The starting design was a nanobody modelled against an acyl carrier protein from Actinomycetes, with its CDRs and part of its framework lying across a helix and the loop that follows it. The reported shifts in binding, like the structures, were computed from predicted interfaces and were not measured.

Target: MTFDAVFTGVLRRRLPLLGAGEDLPSDRTLADLGLDSLNAVELLFELEDALGVALPDDALRAENFQSADSLWRTVEAARSGSAADGAADNEADREDAA

Starting nanobody: QVQLVESGGGLVQAGGSLRLSCAASGRTDSITNMGWFRQAPGKERDIVAAIRLSSGRRYYADSVKGRFTISRDNAKNTVYLQMNSLKPEDTAVYYCNARWREDPDSPLESSWGQGTQVTVSS

In silico complex, binder last:
């Protein structure tokens, strides 16, 4: 499976058990790669910032973290939906956080 | 540099409600997100809900979605957790968390509250 490079970069920073230079495996859960719930929350916020998306409020569902592919599908669905609903509004609000 | 004080825990019967509060002080303008975690005896500390302060975007753990609501009062730098339809499995120590950094180039840091006990009797 092939992932967006920005997505991959953000995700691997939150996977302490993934070896440097190792490709994201398709057959291990993100929990098996060291993702805990604190880092899962931070990961979602970082993905929103890096990819300019608004993830749904149920993005922390366990099935979304079964694999890198599962999480990527969640992001893709939000990118399709967010184009119509308010990416501009969310973008402006996020930029004020600093 | 960020201090958190929780309140609102207690004993409640199954099906009941509680409202937790977390007051932040110190460098509160440096906080990026706040959240609630919980830890039952013998278990890991686990996410309950989080809110990004700049956007108001909220996330919930699957086990509490539809029952718990995180909210905030920016004027007082307080976040709340409204817990409805409580179940015995919600019994835990609940911790407030704030993620913050001194400036954009500084490492992201966590501050934790002291914890407040929530006990749900069947």
């Amino acid at each position: 499976m092939t992932f967006d490079a920005v997505f991959t970069g953000v995700l691997r920073r939150r996977l302490p058990l993934l070896g440097a230079g190792e490709d994201l495996p398709s057959d291990r859960t993100l929990a098996d790669l060291g993702l805990d719930s604190l880092n899962a929350v931070e990961l979602l916020f970082e993905l929103e910032d890096a990819l300019g998306v608004a993830l749904p409020d149920d993005a922390l569902r366990a099935e979304n973290f079964q694999s890198a592919d599962s999480l990527w599908r969640t992001v893709e669905a939000a990118r399709s939906g967010s184009a119509a609903d308010g990416a501009a509004d969310n973008e402006a609000d996020r930029e004020d956080a600093a | 540099q960020v201090q958190l004080v929780e309140s609102g825990g207690g004993l409640v019967q199954a099906g009941g409600s509680l409202r937790l509060s977390c007051a932040a002080s110190g460098r509160t303008d440096s906080i990026t997100n706040m959240g609630w975690f919980r830890q039952a005896p013998g278990k890991e500390r686990d996410i309950v809900a989080a809110i990004r302060l700049s956007s108001g975007r909220r996330y919930y753990a699957d086990s509490v979605k539809g029952r718990f609501t995180i909210s905030r009062d920016n004027a007082k730098n307080t976040v709340y957790l409204q817990m409805n339809s409580l179940k015995p499995e919600d019994t835990a120590v609940y911790y407030c968390n704030a993620r913050w950094r001194e400036d954009p180039d500084s490492p992201l840091e966590s501050s934790w509250g002291q914890g407040t006990q929530v006990t749900v009797s069947s």

Numbering runs sequentially along each chain, not by an antibody scheme. Nanobody F37, I47, A50 and Y59 covered a hydrophobic strip formed by target L38, V41, L44, F45 and L60. Nanobody R52, R57 and R99 paired with target D49, E48 and E42, respectively.

Variant 1 was R58P+Y59D. Nanobody R58 only grazed target D57, whereas Y59 packed against residues including L44, F45 and L60 and hydrogen-bonded to E48. The pair was predicted to impair binding, and no reliable pose emerged. Aspartate probably suited this hydrophobic, acid-rimmed patch poorly, although proline may also have distorted CDR2.

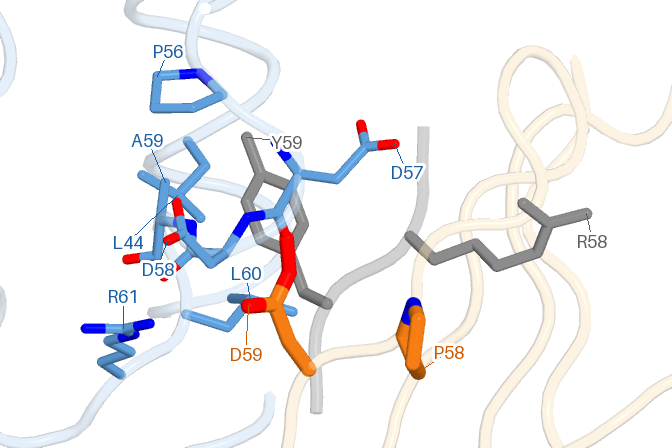
R58P+Y59D near target L44, D57 and L60, with old side chains gray, new ones orange and target residues blue. Here and below, any dashes link polar atoms that lie close in one sampled model; the text follows the consensus of the predictions, so the two can differ.

Variant 2, R58T+R99Q, changed R58 and the arginine that paired with target E42 close to target R14. Predicted binding was essentially unchanged. T58 still grazed D57 and Q99 packed against E42, so relief of repulsion from R14 may have offset the lost salt bridge.

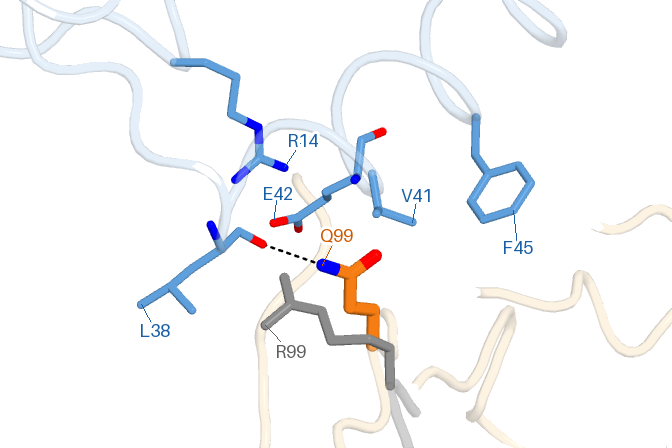
R99Q with target R14, L38 and E42.

In variant 3, R52K+L108F, the old arginine lay on target F45 and bridged to D49, and the leucine touched E42. No appreciable change in binding was predicted. K52 kept both interactions, suggesting that lysine could stand in for arginine, while F108 made no lasting contact.

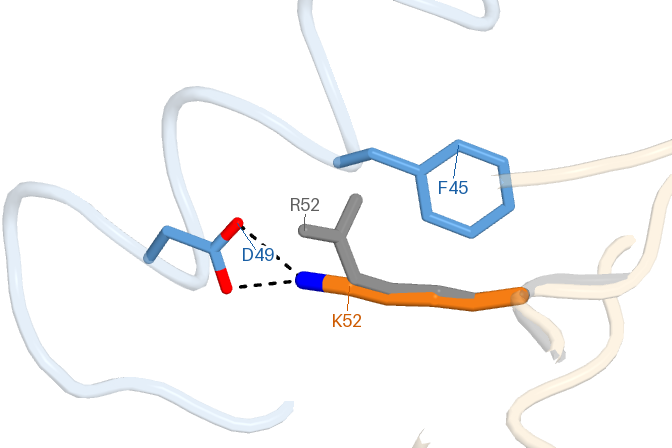
R52K with target F45 and D49.

Variant 4 carried S54I+R57W. Nanobody S54 had no stable contact, while R57 touched target A54 and paired with E48. These changes were predicted to impair binding and left the pose uncertain. Loss of the salt bridge was a plausible cause, though S54I could have contributed.

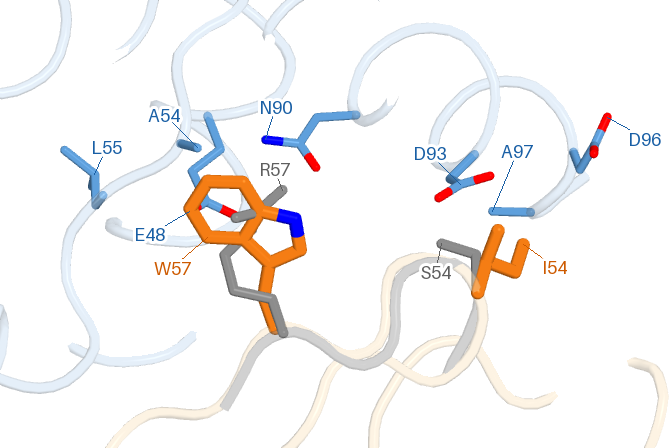
S54I+R57W near target E48, A54 and L55.

Variant 5, R52Y+R57Y, replaced the partners of target D49 and E48 together. It was predicted to impair binding severely, with no dependable pose. Tyrosines cannot form salt bridges, which probably left this acidic edge unmatched.

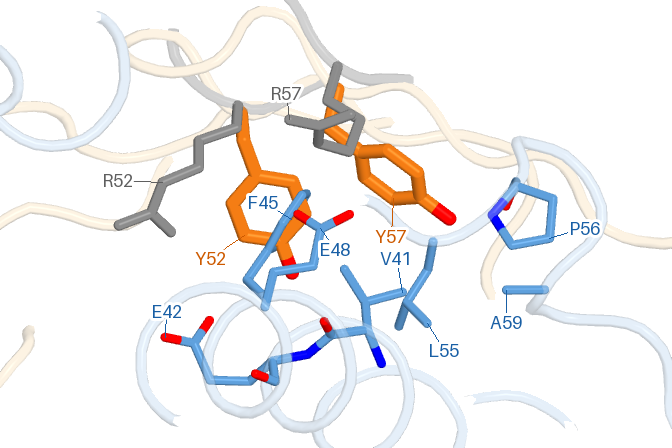
R52Y+R57Y near target E42, F45 and E48.

Variant 6, R52H+Y59D, altered two residues resting on target F45, the first also paired with D49. The model predicted impaired binding and could not place the nanobody with confidence. Histidine is shorter than arginine and mostly neutral, and aspartate offers little hydrophobic surface, so either could have been responsible.

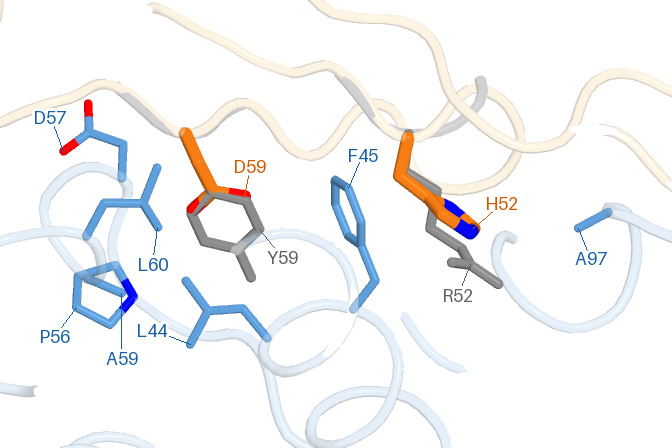
R52H+Y59D near target L44, F45 and L60.

Variant 7, S54K+R99F, changed the noncontacting serine and the arginine bridging to target E42. Binding was predicted to stay about the same. K54 found no steady partner, and F99 packed against L38 and E42, again suggesting that the salt bridge from position 99 was dispensable.

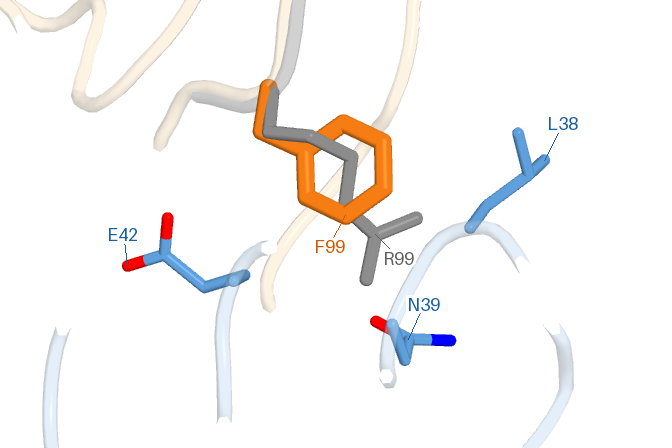
R99F with target L38, N39 and E42.

Variant 8 was Y59L+S106G. The tyrosine spanned target L44, F45 and the following loop and hydrogen-bonded to E48, while the CDR3 serine had no stable contact. The pair was predicted to improve binding greatly and became the working design. L59 kept L44, F45, D57 and L60 but gave up the hydrogen bond, and nanobody R52 and K65 gained salt bridges to E42 and D57. The smaller side chain may have let the surfaces seat better, although an indirect effect of G106, which made no steady contact, could not be excluded.

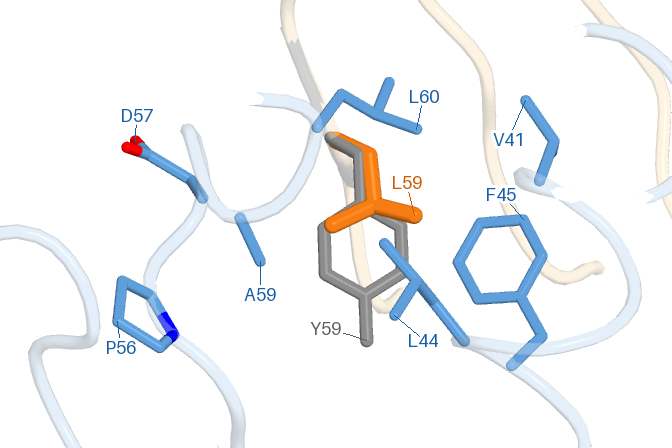
Y59L with target L44, F45 and L60.

Variant 9, L59F+S110Y, replaced that leucine and a serine that brushed target L38. A large impairment of binding was predicted. Y110 packed on L38, but F59 no longer contacted L44, and nanobody L108 left E42. A rigid ring may have fitted position 59 less well than a branched chain, though the two changes were not separated.

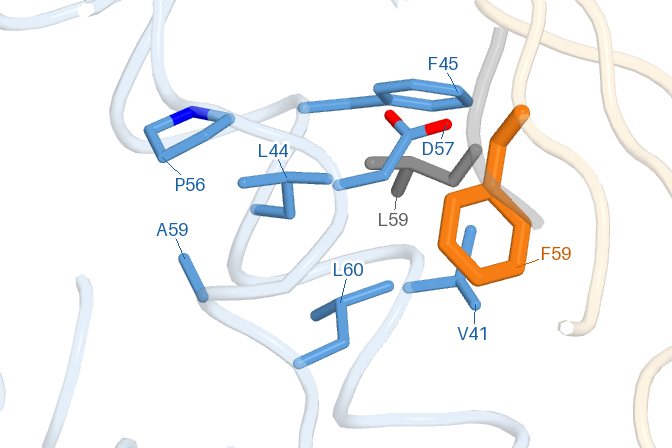
L59F with target L44, F45 and L60.

Variant 10 combined L59Y+R99Q. L59 sat in the hydrophobic patch, and R99 now touched target L38 and hydrogen-bonded to N39, still near R14. This combination was predicted to impair binding sharply. Y59 regained its broad contacts and its hydrogen bond to E48, and Q99 touched E42, but nanobody R57 and K65 lost packing against A54 and D58. Since R99Q had been tolerated earlier, tyrosine was the likelier cause, despite touching more of the target.

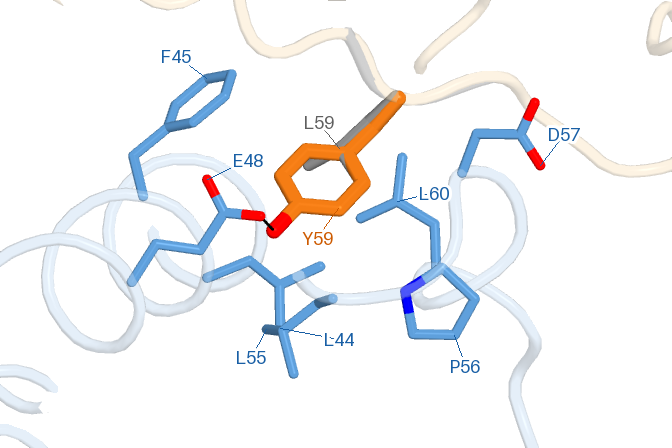
L59Y with target L44, F45, E48 and L60.

In variant 11, R52W+R57Y, the outgoing arginines bridged to target E42, D49 and E48, and R57 also hydrogen-bonded to the L55 backbone. Binding was predicted to be heavily impaired, and no reliable pose was found. As in variant 5, aromatic rings apparently could not replace the paired charges.

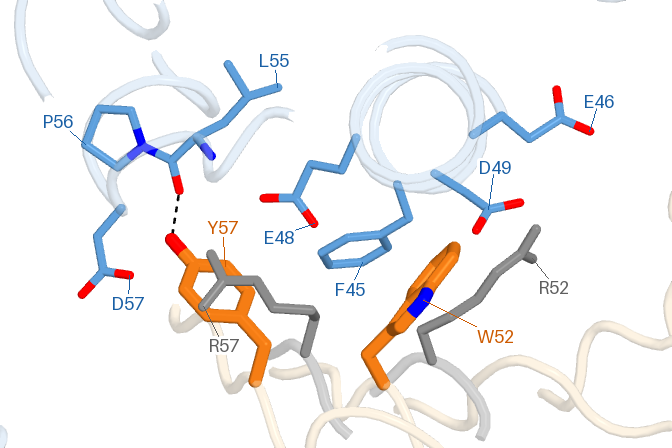
R52W+R57Y near target F45, E48 and D49.

Variant 12, T32E+R58L, changed residues that only skimmed target E42 and D57, respectively. It left predicted binding about where it was. E32 lay near the like charge of E42 and L58 still skimmed D57, while L59 gained V41 and nanobody W112 lost L38. Both changed positions seemed peripheral.

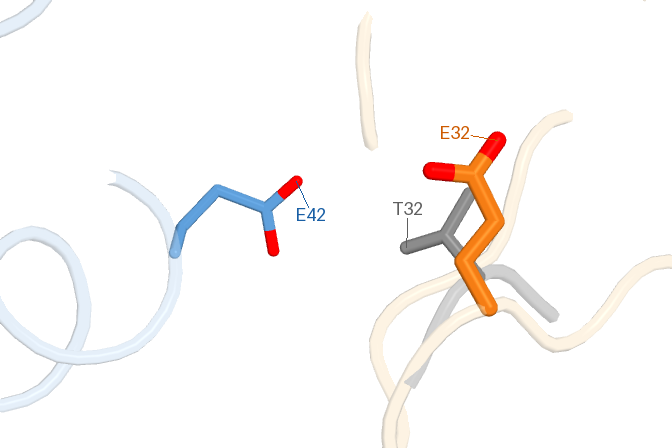
T32E with target E42.

Variant 13 was N97I+R99Q in CDR3, where N97 grazed target L38 and R99 contacted L38 and N39 near R14. It was predicted to improve binding and was adopted as the working design. I97 packed on L38, Q99 hydrogen-bonded to the L38 backbone, and nanobody R101 gained a salt bridge to E42. Better cover for the hydrophobic leucine and less charge near R14 could both have helped.

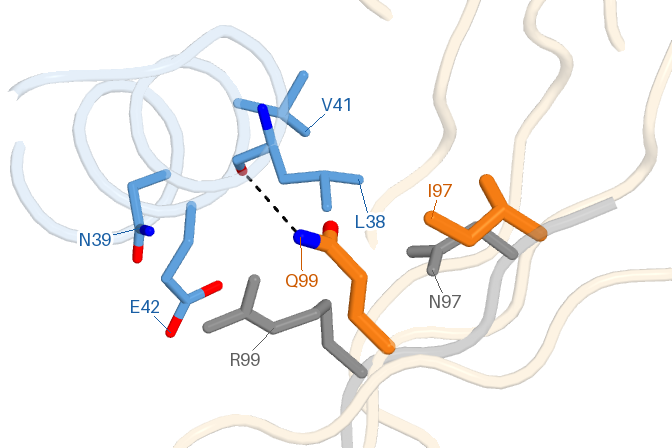
N97I+R99Q with target L38, N39 and E42.

Variant 14, Q99R+L108F, changed the glutamine bonded to the target L38 backbone and the leucine lying on E42. The prediction was for greatly impaired binding. The pose shifted, R99 paired with E42 near R14, and F108 scarcely reached E42. Nanobody R52 lost its own bridge to E42, perhaps through competition with R99. Both incoming residues had been tolerated before, so their effects probably depended on context.

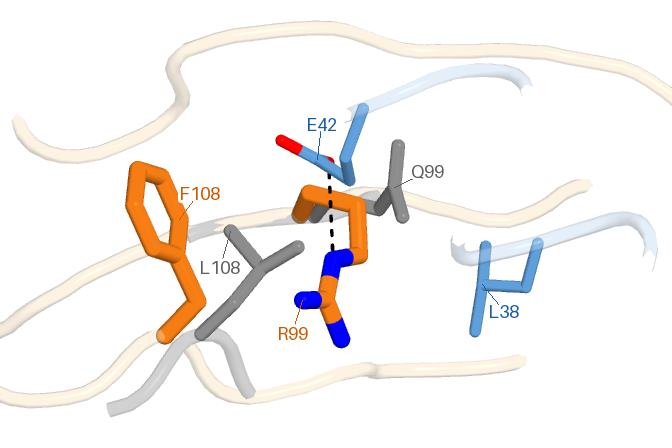
Q99R+L108F with target L38 and E42.

Variant 15 carried A50N+R52H. Nanobody A50 packed against target V41 and F45, and R52 lay on F45 while bridging E42 and D49. These changes were predicted to impair binding strongly, leaving no credible pose. A larger polar group on the hydrophobic strip and the loss of charge were both plausible causes.

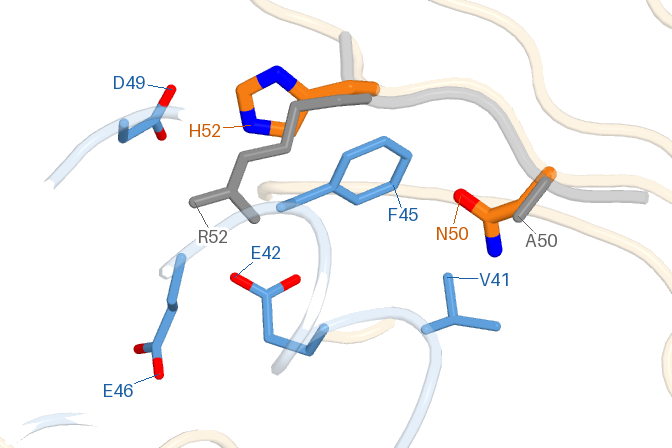
A50N+R52H near target V41, F45 and D49.

Variant 16, R57Q+L59P, replaced the partner of target E48 and the leucine against L44, F45 and L60. Severely impaired binding was predicted, and the pose was unresolved. Glutamine lacks the charge for a salt bridge, and proline may have disturbed both the packing and the backbone.

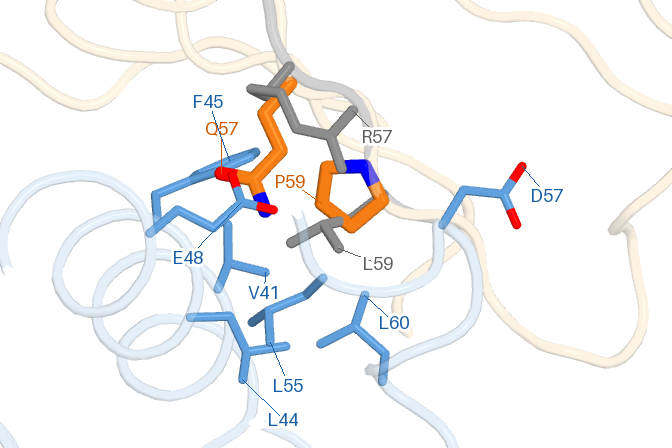
R57Q+L59P near target L44, F45, E48 and L60.

In variant 17, R58T+L59Y, the arginine had brushed target F45 and D57, and the leucine occupied the hydrophobic patch. The pair was predicted to impair binding markedly. Y59 again hydrogen-bonded to E48, but the pose shifted and nanobody N33 and R52 lost their polar contacts with E42. R58T had been tolerated in variant 2, which pointed again to the bulk of tyrosine.

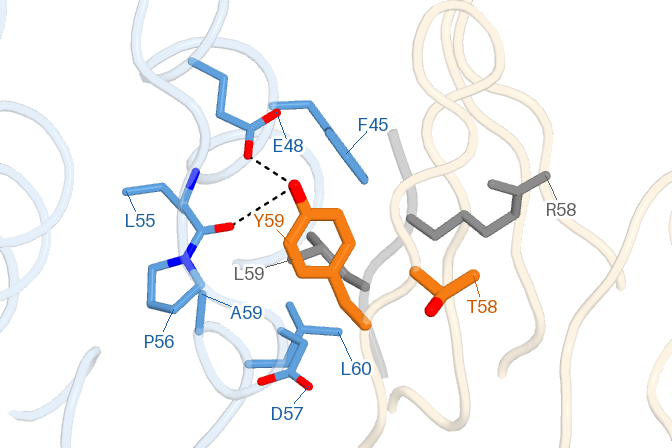
L59Y+R58T with target F45, E48, D57 and L60.

Variant 18 was T32S+R101L. Nanobody T32 grazed target E42, and R101 bridged to E42 and E46 while lying close to R14. An improvement in binding was predicted, and both changes were kept. S32 had no steady contact, L101 only brushed the former neighbors of R101, and nanobody L108 gained N39. Removing repulsion from R14 may have outweighed the lost salt bridges, but the contacts did not clearly explain the gain.

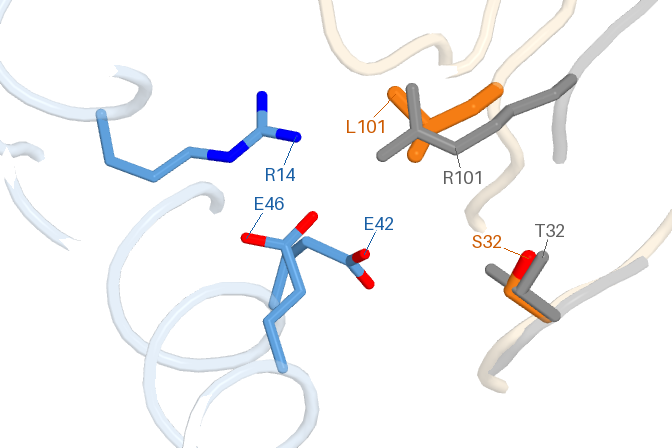
T32S+R101L with target R14, E42 and E46.

Variant 18 was the best design overall, carrying T32S+Y59L+N97I+R99Q+R101L+S106G. Its interface was modelled with confidence, and it was predicted to bind far better than the starting design.

Final nanobody: QVQLVESGGGLVQAGGSLRLSCAASGRTDSISNMGWFRQAPGKERDIVAAIRLSSGRRLYADSVKGRFTISRDNAKNTVYLQMNSLKPEDTAVYYCIAQWLEDPDGPLESSWGQGTQVTVSS

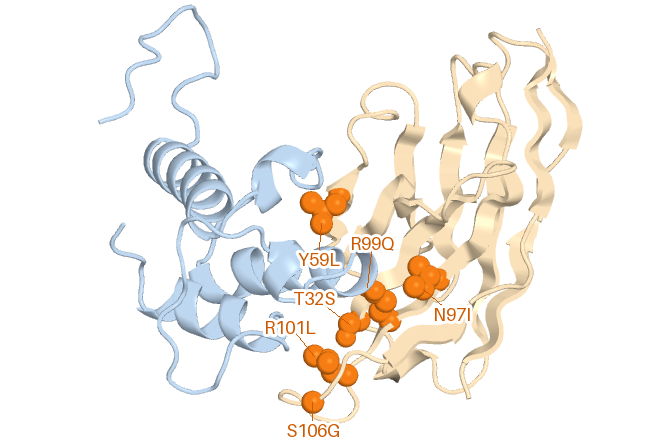
The final complex, with the target pale blue, the nanobody pale orange and side chains differing from the start as orange spheres.

Overall, the predictions favored hydrophobic cover for the target's central strip: leucine at nanobody position 59 against target L44, F45 and L60, alanine at 50 against V41 and F45, and isoleucine at 97 beside F37 and W112 on target L38. They favored long, positive side chains at nanobody 52 and 57 for target E42, D49 and E48, but uncharged ones at 99 and 101, near target R14. Nanobody N33, Y60 and K65 added polar contacts to target E42, D57 and D58. Because changes came in pairs, these preferences remain inferences. The choices to avoid, on these predictions, were aromatic residues, aspartate or proline at 59, a larger polar residue at 50, and loss of positive charge at 52 or 57.